# Mutating a minibinder against a DUF5648 domain protein

The target is a DUF5648 domain-containing protein from the fungal family Lyophyllaceae.

Target sequence: MKFSQILTASLFAASTVLALPQGENVQRDVEARATCPEQRRAVPWYRAYNPQAVDHFYTTDQAEFNNAVSNLGYNDEGIAALIFNQPQRGTVAFYRDFNSQRIDHFYTTDLQESNNAIQNDGYTSEGITGWIYPDSSCRGTVPLYRLFNPTGFDHFYTTNANERNSAVQDGYNDEGIAGYVIPFRVQ

Starting minibinder, 68 residues: MTEKDEVALMKALFRLLMENGFTAEETPEGIKIGLEMVEAEGGVKSDAEAEEAAKKFVELAKREAAQQ

In silico complex, binder last:
Amino acid sequence: MKFSQILTASLFAASTVLALPQGENVQRDVEARATCPEQRRAVPWYRAYNPQAVDHFYTTDQAEFNNAVSNLGYNDEGIAALIFNQPQRGTVAFYRDFNSQRIDHFYTTDLQESNNAIQNDGYTSEGITGWIYPDSSCRGTVPLYRLFNPTGFDHFYTTNANERNSAVQDGYNDEGIAGYVIPFRVQ
Amino acid sequence: MTEKDEVALMKALFRLLMENGFTAEETPEGIKIGLEMVEAEGGVKSDAEAEEAAKKFVELAKREAAQQ
């Protein structure tokens, strides 16, 4: 056992909101592409899992992700979805909250749900992980399923229906759709 | 102990080991030993018992590390 390093920060950096110009594509596609032209600005939302902490962790921030994988015991599980790292037309904030005692990252677009978790369930705000669609109106988006394992005290998010079904068999309860995201083809 | 209690204990062990200067690479072995010790002592039945058992184990681990 070595002793030179103290885990210095349980703080995950809050997502940085940068005001970037919105280039709305006036588009020429007859239907769905015209209604949601900003999807090409979406960036990877990475997923990692720590089997010792029993925690799924998601971020668009590559430095934060690399630190979790290199130093905090998380295994890289690839890209869960494409989401926006800045506000886009038709999207809403996707909040990240962390319970340091139970070691759980919780994500929701519902500010009241986030506030309740912070006030009553031991979570601390970690800001906004990104922006996602609140409903299915944008063509080319898919549901992001949310699941919770009360035995493991772990929230898990996936667009992959097979992965969702496997998680249910492993003791995760299906909590419905957290929002709509742009699929990454390895889903 | 139950699976839920075991996971609570694993999480407490991981958190406290990391908070006390052990590296993430050291935690699988520490957790394995901590689980074995707590099972031998009769296990835990609540989050509070898991927290106390994990604190006891991590103090022992710190003493062992200091002697090396």
């Amino acid at each position: 056992m070595k002793f030179s390093q103290i885990l210095t920060a349980s703080l995950f950096a809050a997502s940085t909101v940068l005001a970037l110009p919105q280039g709305e594509n006036v588009q020429r596609d007859v239907e769905a592409r015209a209604t949601c032209p900003e999807q090409r600005r979406a960036v990877p939302w990475y997923r990692a899992y720590n089997p010792q902490a029993v925690d799924h962790f998601y971020t668009t921030d590559q430095a934060e992700f690399n630190n979790a994988v290199s130093n905090l015991g998380y295994n890289d599980e690839g890209i869960a979805a494409l989401i926006f790292n800045q506000p886009q037309r038709g999207t809403v904030a996707f909040y990240r909250d962390f319970n340091s005692q139970r070691i759980d990252h919780f994500y929701t677009t519902d500010l009241q749900e986030s506030n309740n978790a912070i006030q009553n369930d031991g979570y601390t705000s970690e800001g906004i992980t990104g922006w996602i669609y609140p409903d299915s109106s944008c063509r080319g988006t898919v549901p992001l399923y949310r699941l919770f394992n009360p035995t493991g005290f772990d929230h898990f998010y996936t667009t992959n229906a097979n992965e969702r079904n496997s998680a249910v068999q492993d003791g995760y309860n299906d909590e419905g759709i957290a929002g709509y995201v742009i699929p990454f083809r390895v889903q | 102990m139950t699976e839920k209690d075991e996971v609570a204990l694993m999480k407490a062990l991981f958190r406290l080991l990391m908070e006390n200067g052990f590296t993430a690479e050291e935690t699988p072995e520490g957790i394995k030993i901590g689980l074995e010790m707590v099972e031998a002592e009769g296990g835990v039945k609540s989050d509070a018992e898991a927290e106390e058992a994990a604190k006891k184990f991590v103090e022992l681990a710190k003493r062992e590390a200091a002697q090396q």

The site consists mostly of loops and neighbouring strand residues, drawn from four stretches of the target: Asn50 to Val54, Asn71 to Gly73, Ser100 to Ile103, and Pro150 to Phe153. The binder lays helix 1 across this surface, with further contacts from helices 2 and 3.

All structures and binding effects described here are computed predictions, not measurements. Each design is made from, and compared with, the best one so far, called the parent.

## Design 1: K11D and E26Q

Problem: Are K11D and E26Q together likely to harm binding?

Solution: Yes, they are likely very harmful. In the parent, binder Lys11 on helix 1 hydrogen-bonds to the backbone of target Ala53, Val54, Arg102, Ile103, Gly152 and Phe153, while Glu26 on helix 2 makes no lasting contact. The mutant cannot be placed reliably on the target. Backbone carbonyl oxygens suit lysine's positive tip and would repel a carboxylate, so K11D is the likelier cause, though it is not tested alone.

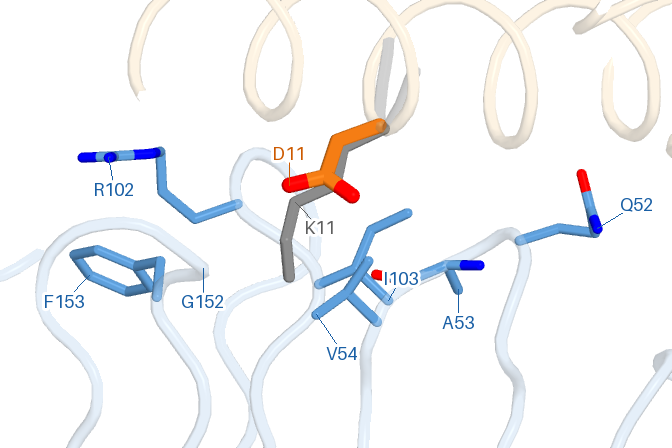
K11D is overlaid on the parent's pose, with the old side chain gray, the new one orange, and target residues including Ala53, Arg102 and Gly152 blue. Each close-up shows one of several predicted models, with close polar atoms joined by dashes; the text counts only contacts that most of the models share.

## Design 2: R15A and E19D

Problem: How do R15A and E19D change affinity for the target?

Solution: They probably lower it sharply. Both lie on helix 1, where Arg15 rests against target Gln101 and Glu19 has no consistent partner. No dependable binding mode remains. Alanine may be too short to reach Gln101, but aspartate is also a poor helix former, and the effects cannot be separated.

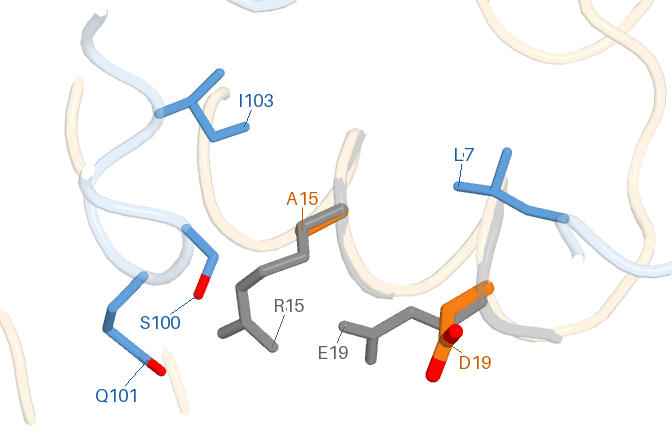
R15A and E19D are overlaid on the parent's pose, with target Ser100, Gln101 and Ile103.

## Design 3: E59A

Problem: Does E59A weaken the interaction between binder and target?

Solution: No, the predicted interaction is essentially unaffected. Neither glutamate nor alanine at this helix 3 position steadily engages the target, although the binder's placement shifts. The starting design remains the parent.

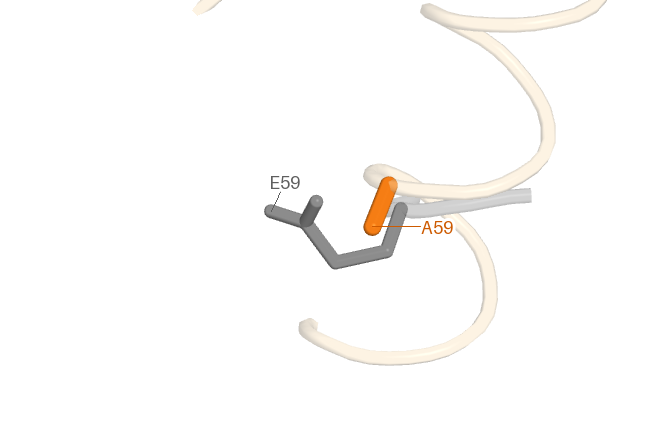
E59A is shown with no target residue near enough to draw.

## Design 4: R15F

Problem: What is the expected binding outcome of R15F?

Solution: Probably greatly diminished binding. Replacing the arginine that lies against target Gln101 is enough to leave the complex uncertain. A rigid aromatic ring seems a poor substitute for a flexible, polar-tipped chain beside this polar loop.

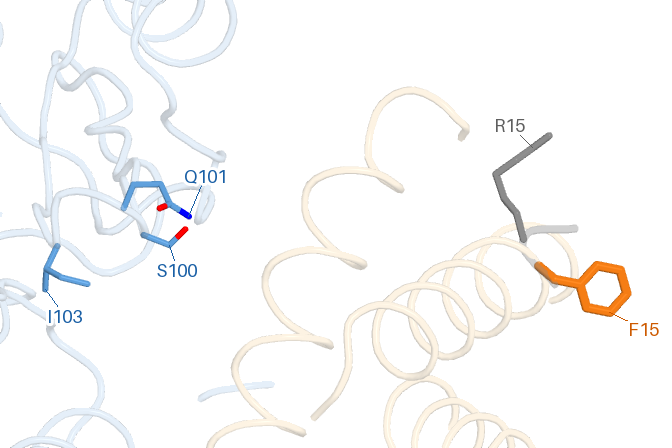
R15F is shown beside target Ser100, Gln101 and Ile103.

## Design 5: K11Q and A24M

Problem: Do K11Q and A24M favour binding or disfavour it?

Solution: They are predicted to disfavour it strongly. The parent has Lys11 bonded to the target backbone and Ala24, on helix 2, against target Leu72; the mutant has no trustworthy placement. Glutamine can donate hydrogen bonds but lacks lysine's charge and reach, and methionine may crowd Leu72. Either or both could be responsible.

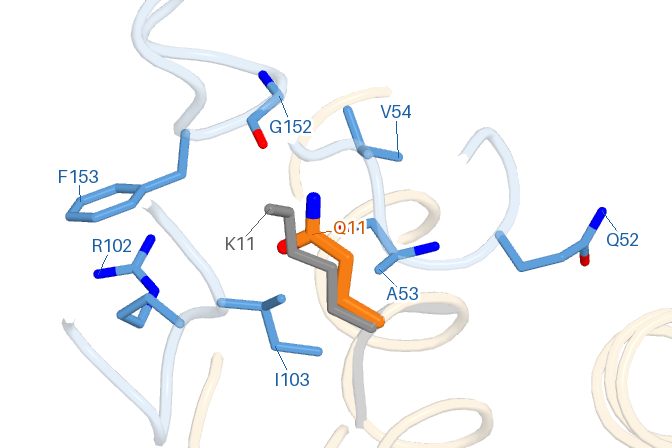
K11Q is overlaid on the parent's pose among target Ala53, Val54, Arg102, Ile103, Gly152 and Phe153.

## Design 6: R15L

Problem: Is it true that R15L would leave binding unaffected?

Solution: No, binding is expected to drop. The packing against target Gln101 disappears, and binder Leu15 only grazes target Ser100 and Ile103. The penalty is milder than with phenylalanine, perhaps because leucine is easier to accommodate, though it still lacks arginine's length and polarity.

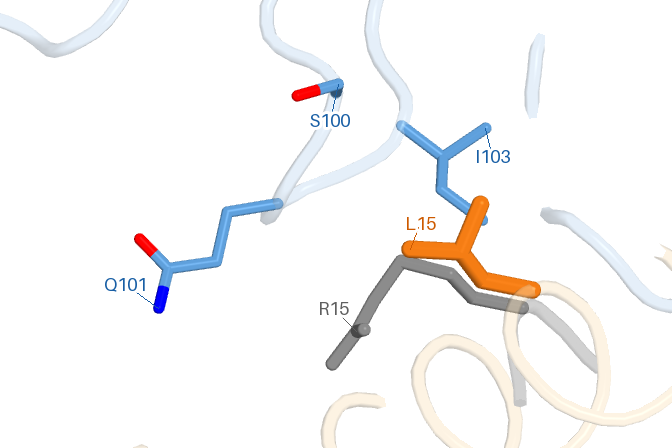
R15L is shown with target Ser100, Gln101 and Ile103.

## Design 7: K4N

Problem: Is K4N likely to be harmful to binding?

Solution: Yes, likely severely so. Binder Lys4, near the start of helix 1, lies against target Thr151, and with asparagine there the prediction finds no reliable complex. Lysine's long hydrocarbon stem may supply packing that a short amide cannot, and asparagine may also destabilise the helix.

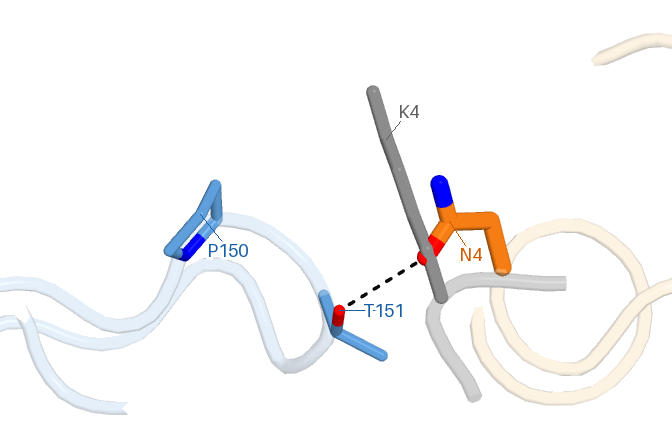
K4N is shown near target Pro150 and Thr151.

## Design 8: E3S and R15Y

Problem: How do E3S and R15Y change affinity for the target?

Solution: They probably lower it greatly. In the parent, Glu3 on helix 1 meets target Thr151 and Arg15 meets target Gln101; the mutant's contacts are too uncertain to read. Tyrosine plausibly shares phenylalanine's difficulty at position 15, though E3S may contribute.

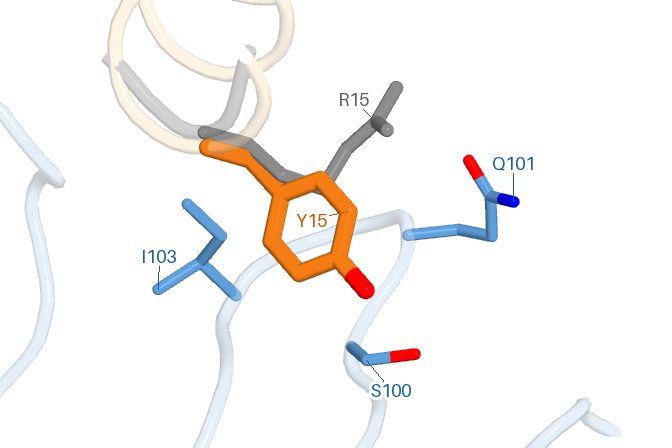
R15Y is shown next to target Ser100, Gln101 and Ile103.

## Design 9: D5L and M37A

Problem: Do D5L and M37A weaken the interaction with the target?

Solution: No, the modelled interaction tightens, and this design becomes the parent. Neither position 5 on helix 1 nor position 37 on helix 2 holds a target contact before or after, and the salt bridge from binder Asp47 to target Arg102 is lost. The contacts therefore do not explain the gain. Leucine and alanine both form helices readily, so an effect on the binder's own fold is possible.

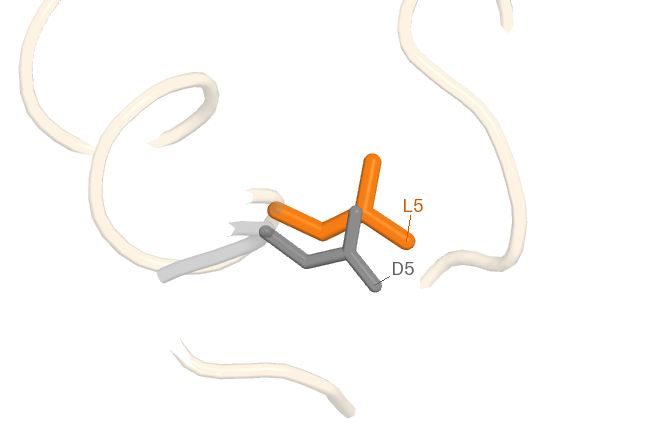
D5L is shown with no target residue within drawing range.

## Design 10: E3D

Problem: What is the expected binding outcome of E3D?

Solution: Probably improved binding, so E3D joins D5L and M37A in the parent. Binder Glu3 packs against target Thr151, whereas the shorter Asp3 only brushes it, which does not account for an improvement. Aspartate often stabilises the beginning of a helix and might do so here.

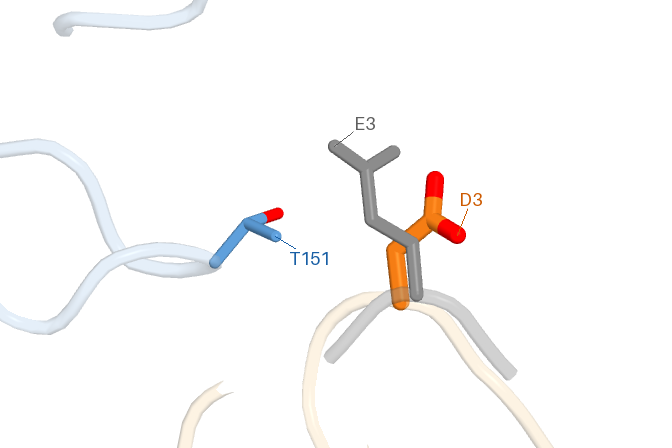
E3D is shown beside target Thr151.

## Design 11: M10L

Problem: Does M10L favour binding or disfavour it?

Solution: It is predicted to disfavour binding. Binder Met10, on helix 1, lightly touches target Pro51, Gln52 and Val54, while Leu10 keeps only a faint contact with Gln52. Branched leucine probably cannot extend along this loop as methionine does.

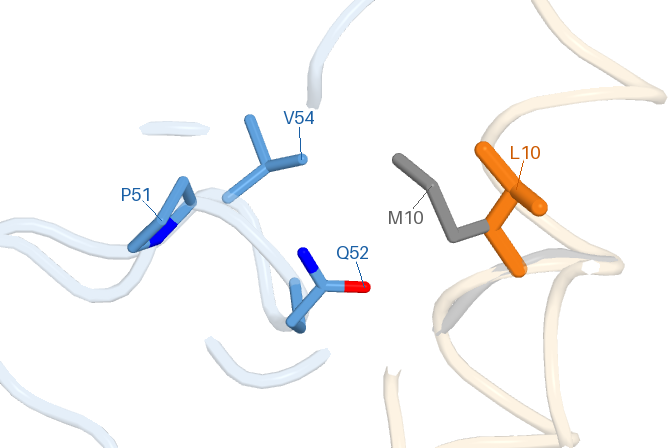
M10L is shown with target Pro51, Gln52 and Val54.

## Design 12: M10K

Problem: Is it true that M10K would leave binding unaffected?

Solution: Yes, predicted binding is essentially unaffected. In place of methionine's light contacts, binder Lys10 hydrogen-bonds to the backbone of target Pro51 and lies against Gln52, and the binder shifts. A long, unbranched chain seems acceptable here, with the new bond perhaps offset by the cost of drawing a charge out of water. The parent keeps Met10.

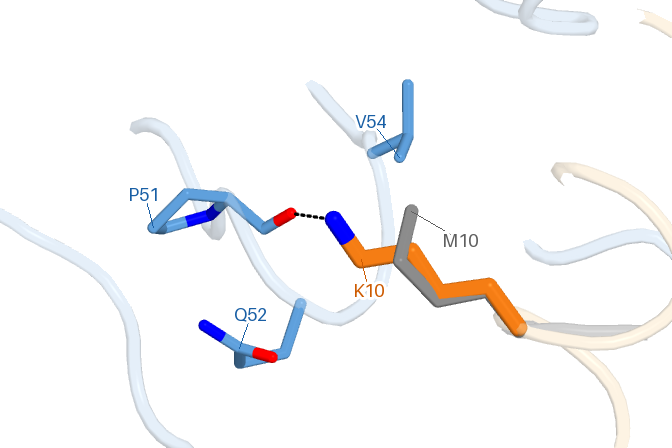
M10K is shown near target Pro51, Gln52 and Val54.

## Design 13: P28K

Problem: Is P28K likely to be harmful to binding?

Solution: No, it is likely beneficial, and it is carried into the parent. On helix 2, Lys28 rests against target Gln52 just as proline does. The new contacts arise elsewhere, as binder Lys11 and Phe14 now pack against target Ile103. Removing a rigid proline may let the helices settle more closely onto the site.

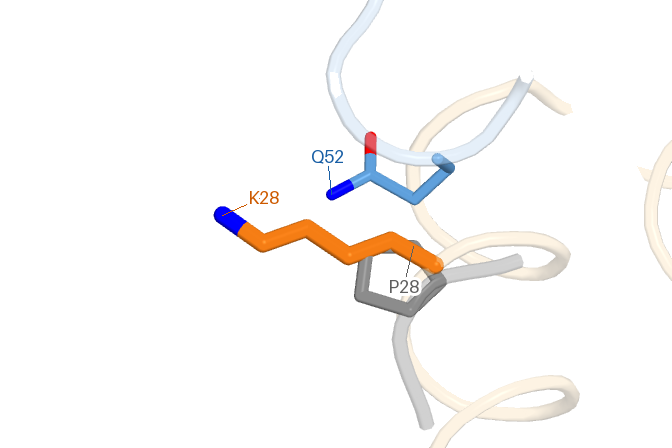
P28K is shown beside target Gln52.

## Design 14: A24I

Problem: How does A24I change affinity for the target?

Solution: It probably lowers it sharply. Binder Ala24 contacts target Leu72, and Ile24 extends that contact to Asn71 and Gly73. Meanwhile, binder Lys11 loses its packing against target Arg102 and Ile103. The bulkier side chain may prop up the edge of the binder, adding contact there at the expense of the central fit.

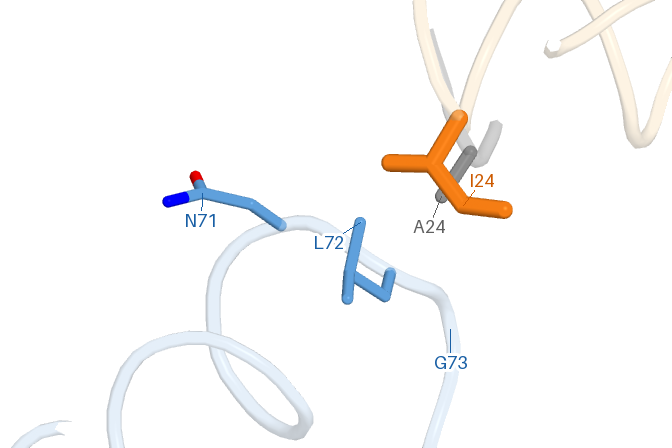
A24I is shown with target Asn71, Leu72 and Gly73.

## Design 15: K11Y and E51Q

Problem: Do K11Y and E51Q weaken the interaction with the target?

Solution: Yes, they are predicted to weaken it greatly. The parent's Lys11 is hydrogen-bonded and packed among the target's loops, whereas Glu51 on helix 3 merely skims target Gln101. The mutant settles into no convincing complex. A broad, neutral ring probably cannot replace lysine's compact charged tip, although E51Q is not ruled out.

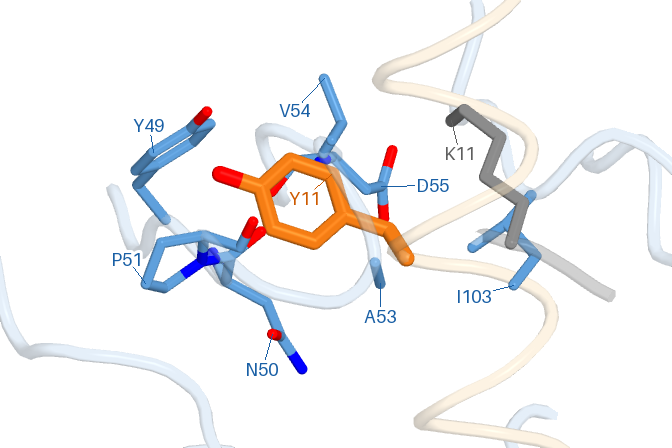
K11Y is overlaid on the parent's pose with target residues including Asn50, Ala53, Val54 and Ile103.

## The resulting binder

The best is design 13, which carries E3D, D5L, P28K and M37A. It is predicted to bind far better than the starting design, and its interface is modelled with confidence.

Final sequence: MTDKLEVALMKALFRLLMENGFTAEETKEGIKIGLEAVEAEGGVKSDAEAEEAAKKFVELAKREAAQQ

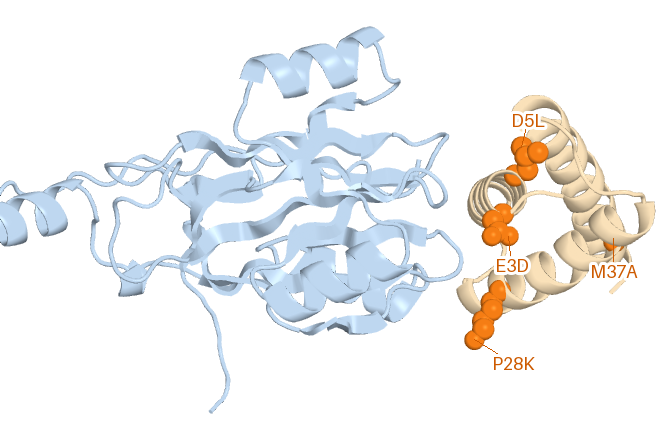
The whole final complex shows the target in pale blue, the binder in pale orange, and side chains that differ from the start as orange spheres.

## What this target wants from a binder

The predictions favour a lysine at binder position 11, reaching the backbone where target Ala53, Arg102, Gly152 and their neighbours converge. Every design that replaces it fares far worse, though each carries a second mutation. Long, flexible side chains are favoured along the same helix: Lys4 against target Thr151, Arg15 against target Gln101, and methionine or lysine at position 10 beside target Gln52.

Binder Val7, Phe14, Met18 and Ile31 supply nonpolar packing in the model, but no alternatives are tested. On helix 2, the predictions favour a small alanine at position 24, facing target Leu72, and lysine over proline at 28. They also favour binder Asp3 and the pairing of Leu5 with Ala37, all of which make little or no target contact.

The changes to avoid, by these predictions, are replacing Lys11 or introducing asparagine at 4, leucine at 10, leucine or an aromatic ring at 15, or bulk at 24. Extra contacts at the rim appear to matter less than keeping the central lysine snugly seated.